Q: What surface does this minibinder cover on its target, the Holliday junction resolvase RecU?

The target sequence is MANGKATEFKTSQLLRSFYRLNITIQRLPDKYDTGKFEDVRPSDFIVIGLGGKTSFVECKESEKLKTSFSILSTFRKGQVQGMRLAEKLNIPYYVVFNFLSTNQMFLVPSKEILNCLDSGKKSIPFKTIEQYPWTTGELPNL

The starting binder is SEEQEEEDEQGQELLNVALDIIQNAYEKKRIEFVRKPVFDIFEIAKQMFPDSEKVKEYVKDLKDKFERRKEALKQ

Backbone model:
Amino acid sequence: MANGKATEFKTSQLLRSFYRLNITIQRLPDKYDTGKFEDVRPSDFIVIGLGGKTSFVECKESEKLKTSFSILSTFRKGQVQGMRLAEKLNIPYYVVFNFLSTNQMFLVPSKEILNCLDSGKKSIPFKTIEQYPWTTGELPNL
Amino acid sequence: SEEQEEEDEQGQELLNVALDIIQNAYEKKRIEFVRKPVFDIFEIAKQMFPDSEKVKEYVKDLKDKFERRKEALKQ
Repeated sequence: MANGKATEFKTSQLLRSFYRLNITIQRLPDKYDTGKFEDVRPSDFIVIGLGGKTSFVECKESEKLKTSFSILSTFRKGQVQGMRLAEKLNIPYYVVFNFLSTNQMFLVPSKEILNCLDSGKKSIPFKTIEQYPWTTGELPNL
Repeated sequence: SEEQEEEDEQGQELLNVALDIIQNAYEKKRIEFVRKPVFDIFEIAKQMFPDSEKVKEYVKDLKDKFERRKEALKQ
């Protein structure tokens, strides 16, 4: 599972198609990982809807479906830290999984990732991801 | 140190997102609308980079800028 610029673009387009002018999508800038310093930004996007409702959105893409996906190879330490901070501050954090081979997208609450980690698991099952199909661009908290 | 400088830079880049939000909201005369997301970003930056004095100072500066922008819209 990897970060994909095409999936970031598709995600922002879906959000804009659903919310039109009632959404602000702020992309957090990438830092190239040179091995000296970790990229600690919390997510790809900070999304702001009506009433100032804030969400974090992280985008991941994979060519193929698998029965599970390694959390530590899928998410950088800063992204997991971001998920935990968002939970502490009661800010929704979503992970968009985009599977290119099936052209399917899923909007998974970060709590599913954290529940796996907190239970001692190293991977998130696709059976968990598939519970969250995402076709319209709607975020549940907006 | 190089590690501290990197944390300072990453924290400042995160806080620049808050600045962009403040500036855009000010142009649209809706500064209070963005108070919550802006202050949420401040708390995230402070907790992600707790040892960065530059992050603490930038948060203080941006809080001050937010309040000045809000006051300017009342006049």

A: The binder's second helix lies across a largely hydrophobic target patch that includes I46, I48, F56, L85, L89 and I91. Its first helix runs along a charged target loop bearing K31, K36 and F37. All structures and binding outcomes here are computed, not measured.

Q: Each trial alters the working design, the best so far. What do the binder substitutions E13D and I44F do to the starting sequence?

A: They are predicted to be strongly beneficial, and both are kept. In the second helix, F44 retains isoleucine's contacts with target F56, L85 and L89 and adds P42, G82 and A86, suggesting that the ring fills a hydrophobic hollow. In the first helix, D13 forms a salt bridge with target K31, which E13 only grazed. Either could account for the gain.

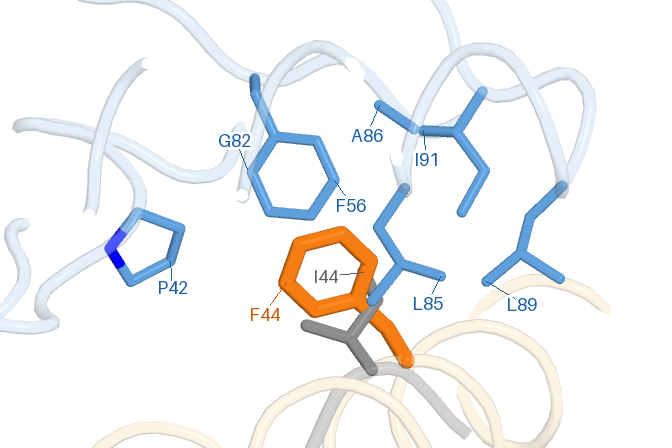
I44F near target F56, L85 and L89, with the old side chain gray, the new one orange and target residues blue. Dashes in these pictures mark polar contacts in a single prediction; only those that persist from model to model count as bonds in the text.

Q: What about E6D with F44Q?

A: The pair is predicted to be strongly deleterious. No reliable bound structure emerges, so the new contacts are unknown. E6 lay against target F37, and F44 occupied the hollow, where a polar amide probably fits poorly.

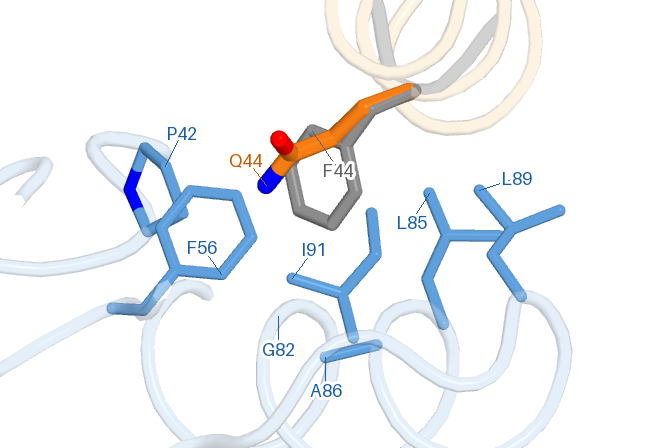
F44Q laid onto the earlier pose, among target P42, F56 and L85.

Q: And V17I with F44S?

A: This combination is predicted to be deleterious. The binder sits differently, with S44 merely brushing target L89. In the first helix, V17 met target Q26 and I46, whereas I17 only skims P42, I46 and L85. Serine is probably too small and polar to replace the ring.

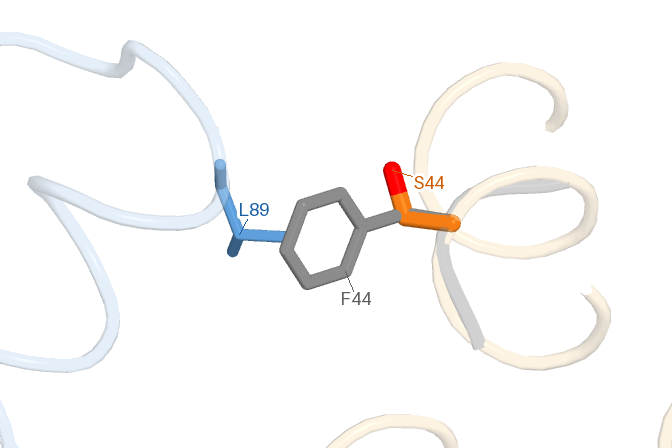
F44S beside target L89, with the old binder laid onto the new pose.

Q: How does V17I fare alongside M48D?

A: A strongly deleterious effect is predicted, and the complex cannot be modelled with confidence. Binder M48 rested against target G78, Q81, G82 and L85. Burying a carboxylate there is likely costly, though V17I may contribute.

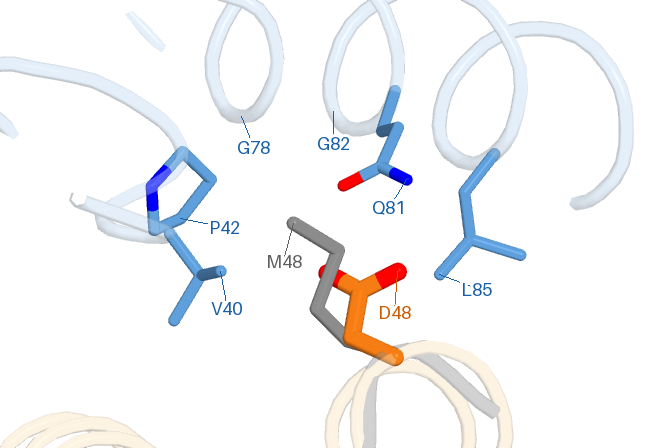
M48D laid onto the earlier pose, near target G78, Q81 and L85.

Q: What happens with D20W and D40G?

A: Together they are predicted to be highly deleterious, leaving no dependable placement for the binder. D20 hardly reached target Q26, while D40 touched target I91. Tryptophan may crowd the edge of the interface, or glycine may loosen the second helix.

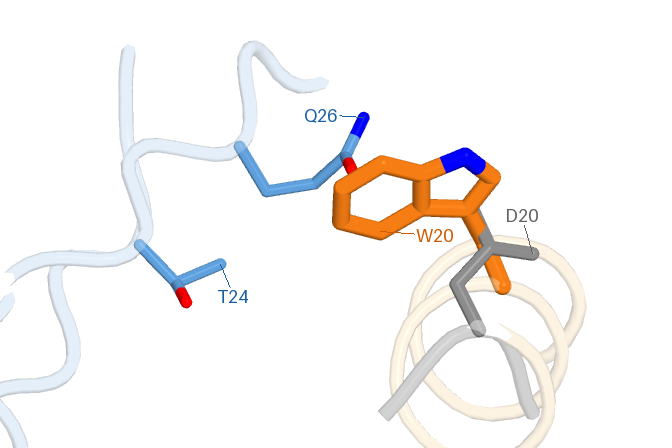
D20W near target T24 and Q26.

Q: What of E6Y with Q47M?

A: The predicted effect is neutral, so neither is kept. Y6 lies against target F37, as glutamate did. M47 trades a hydrogen bond to target K88 for nonpolar contact with K88 and L89, while still touching L85, apparently an even exchange.

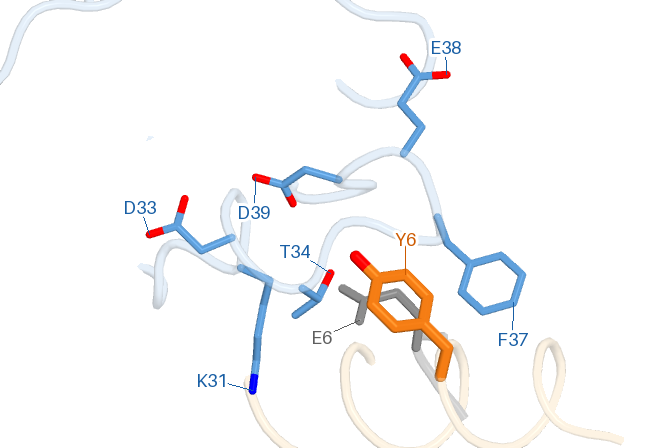
E6Y beside the target loop bearing K31, F37 and E38.

Q: And Q47E with R69K?

A: These are predicted to be beneficial, and both join the working design. At the end of the second helix, E47 replaces the hydrogen bond to target K88 with a salt bridge and touches L89 in place of L85. Position 69, in the third helix, makes no lasting target contact with either residue. The charge pairing is therefore the likelier cause, although it is not tested alone.

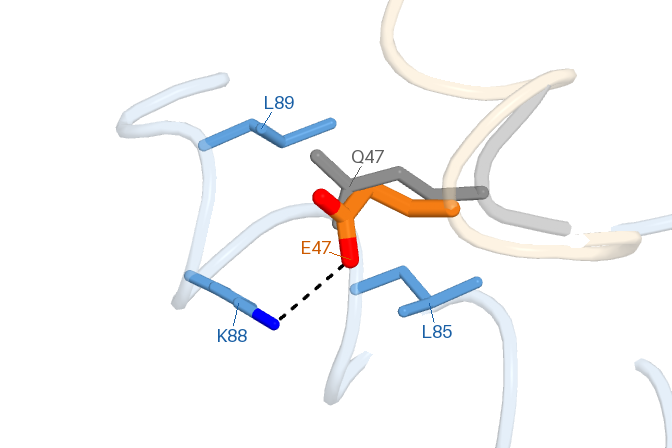
Q47E near target L85, K88 and L89.

Q: What does D40F do by itself?

A: It is predicted to be beneficial and is carried forward. D40 hydrogen-bonded to target T54 and touched I91. The binder now shifts so that F40 takes the hollow formed by target P42, F56, G82, L85, A86 and L89, still touching I91. Binder F44, a helical turn away, moves toward target V40, R41, G78 and Q81. The neighbouring rings plausibly bury more nonpolar surface than one could.

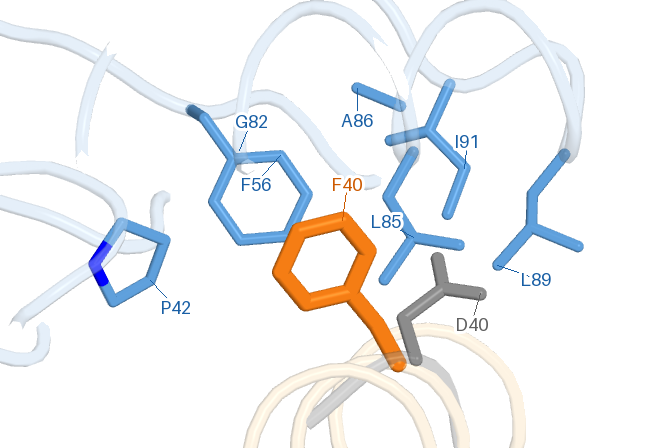
D40F among target F56, L85, L89 and I91, with the old binder laid onto the new pose.

Q: How about F40I?

A: That substitution is predicted to be strongly deleterious. Isoleucine keeps target F56, L89 and I91 but loses P42, G82, L85 and A86. Being hydrophobic seems insufficient here: the shorter, branched side chain lacks the ring's reach.

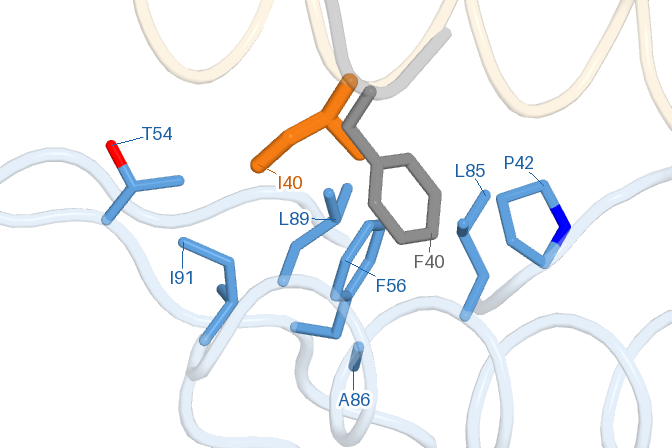
F40I near target P42, F56, L89 and I91.

Q: And F33L?

A: It is predicted to be neutral, and F33 stays. At the start of the second helix, phenylalanine covers target G51 and G52, and leucine only G51. This peripheral site appears not to need a ring.

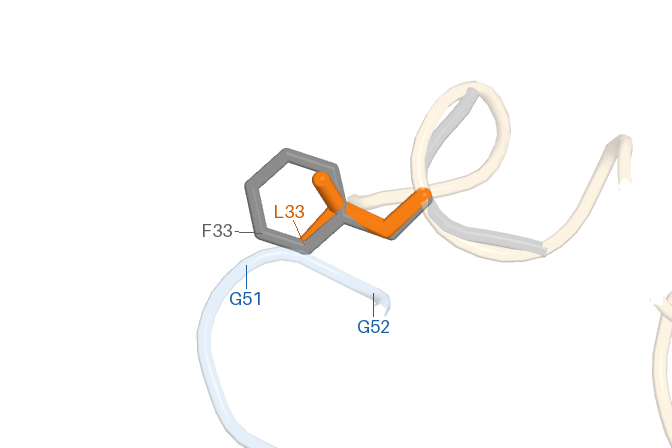
F33L beside target G51 and G52.

Q: What comes of N24K with K36A?

A: The prediction is neutral, and they are dropped. Binder position 24 has no persistent target contact either way. Binder K36 leaned on target I91, while alanine just grazes T54 and I91, so that contact seems to matter little.

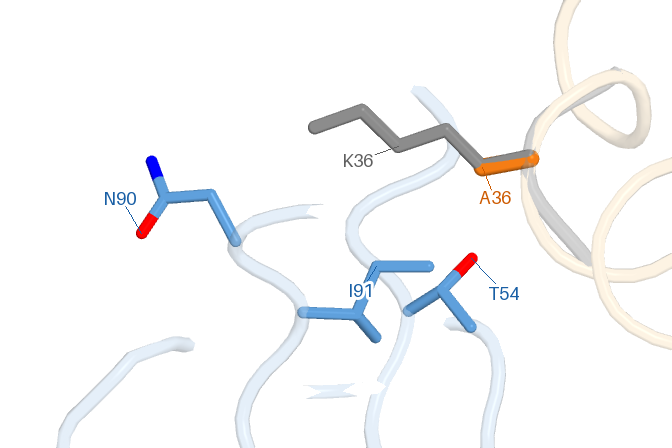
K36A near target T54, N90 and I91.

Q: What about L14I with F40D?

A: They are predicted to be highly deleterious. The binder shifts, and D40 makes only glancing contact with target T54 and I91. In the first helix, I14 meets target P42 where leucine met R41. Losing the ring is the probable cause, since this reverses D40F.

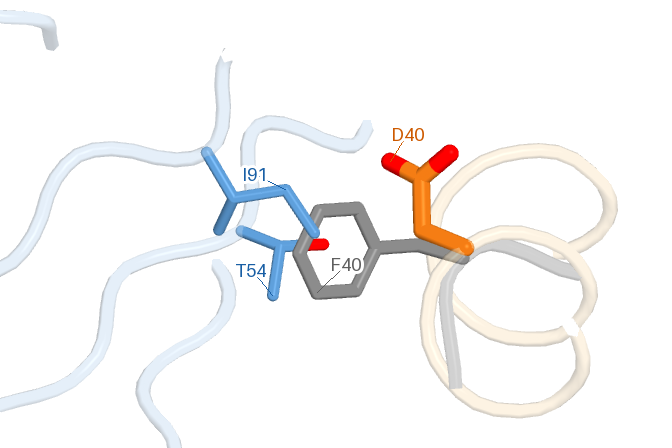
F40D near target T54 and I91, with the old binder laid onto the new pose.

Q: How does P37A fare?

A: A neutral result is predicted, so proline remains. In the second helix, P37 sits against target I48 and T54, and alanine only lightly touches these and I46. Binder E2 and E3 lose their hold on target K36 and F37, while E9 gains a salt bridge to K36, suggesting that these loop contacts are flexible.

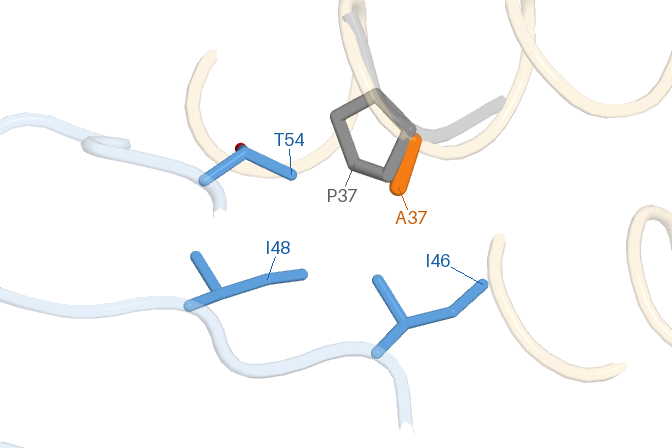
P37A facing target I46, I48 and T54.

Q: And D13Y with P37Q?

A: This pair is predicted to be deleterious. Y13 contacts target T34, whereas D13 brushed P29. Q37 keeps proline's contacts, adds target I46 and hydrogen-bonds to T54. Added contacts do not explain the decline, though an amide may be ill suited between isoleucines.

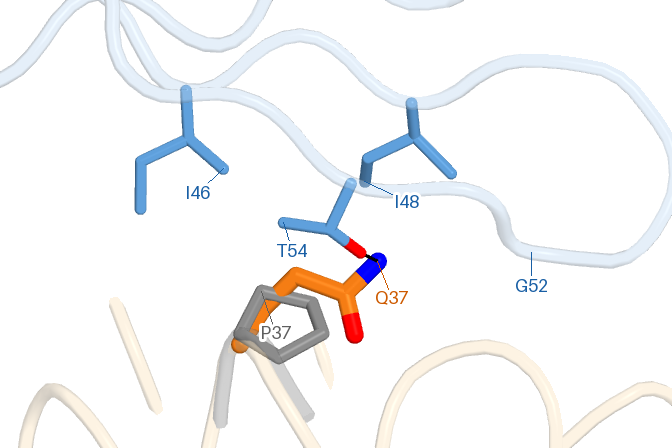
P37Q near target I46, I48, G52 and T54.

Q: What do F40Y and F44I do?

A: In combination they are predicted to be strongly deleterious. Y40 withdraws from the hollow to target T54, L89 and I91. I44 touches F56 and L85 but gives up the ring's spread from target V40 to Q81. The hydroxyl may resist burial, or isoleucine may be too small; the effects cannot be separated.

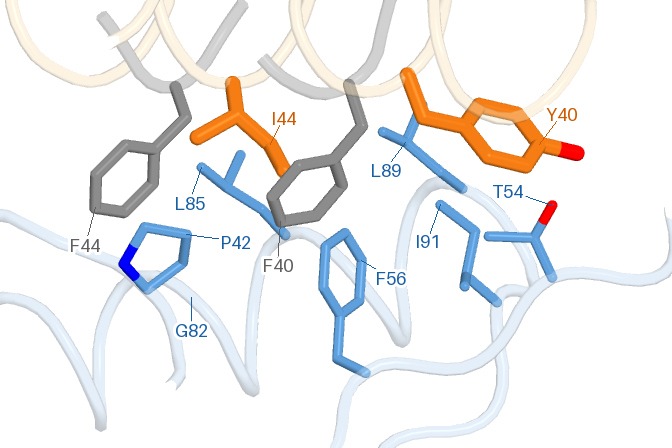
F40Y and F44I near target P42, F56, L85 and L89.

Q: What about Q10M?

A: It is predicted to be neutral and is not adopted. In the first helix, Q10 hydrogen-bonds to the backbone of target E38 and V40. Methionine instead rests on target F37, which perhaps compensates.

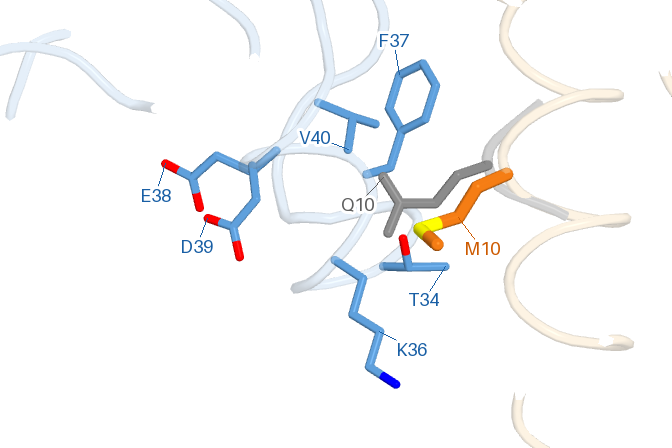
Q10M beside target F37, E38 and V40.

Q: And K63E?

A: This charge reversal is also predicted to be neutral, and lysine stays. Neither residue at this third-helix position keeps contact with the target.

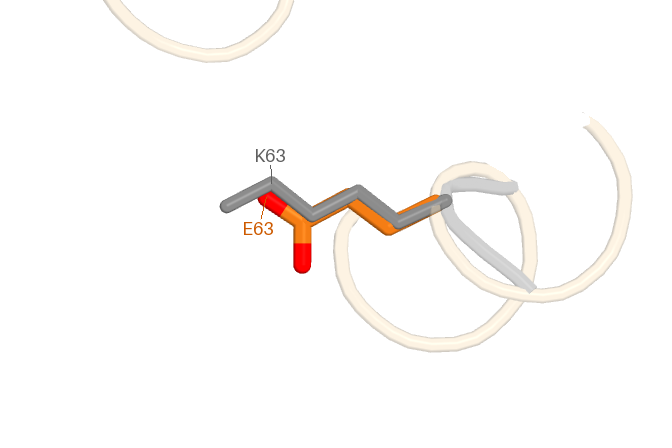
K63E, with no target residue close enough to be drawn.

Q: How does P37N fare?

A: Its predicted effect is strongly deleterious. Like glutamine, asparagine adds target I46 to proline's I48 and T54 contacts and hydrogen-bonds to T54, while binder I21 loses target Q26. These contacts hardly explain so large a drop. One inference, consistent with alanine being tolerated, is that the hydrogen bond does not repay the cost of burying a polar group.

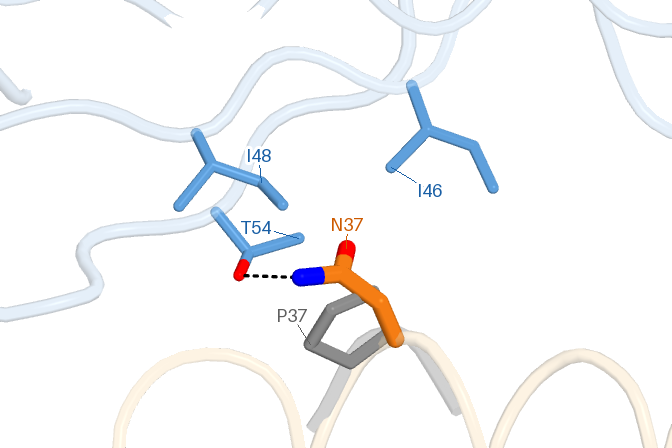
P37N facing target I46, I48 and T54.

Q: Which design is best overall?

A: The working design from the eighth trial, carrying E13D, D40F, I44F, Q47E and R69K. It is predicted to be far better than the start, with a confidently modelled interface.

Its sequence is SEEQEEEDEQGQDLLNVALDIIQNAYEKKRIEFVRKPVFFIFEFAKEMFPDSEKVKEYVKDLKDKFERKKEALKQ

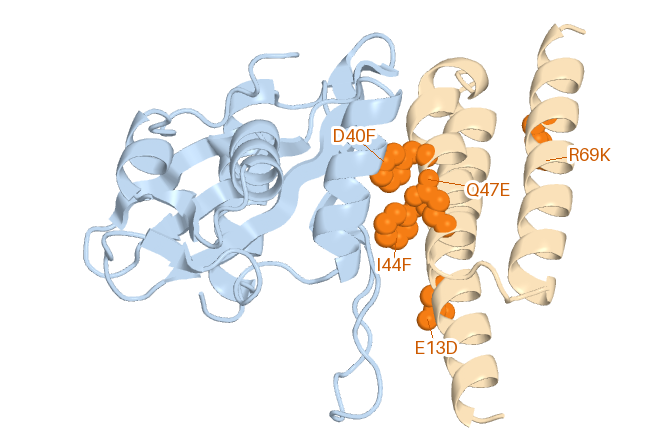
The final complex, with the target pale blue, the binder pale orange and side chains that differ from the start as orange spheres.

Q: What does this target want from a binder?

A: The predictions favor a nonpolar face on the second helix. Binder position 40 does best as phenylalanine, filling the hollow around target F56, L85 and L89, with another phenylalanine at 44 beside target P42 and Q81. Methionine at 48 and a small nonpolar residue at 37, proline or alanine, complete that face. Glutamate at 47 appears useful, although in the final model it hydrogen-bonds to target Q81 instead of pairing with K88. Binder positions 10, 33 and 63 tolerate the changes tried.

The predictions disfavor isoleucine at 40 and asparagine at 37. From paired substitutions, they also caution against polar or smaller residues at 40 and 44, and against aspartate at 48.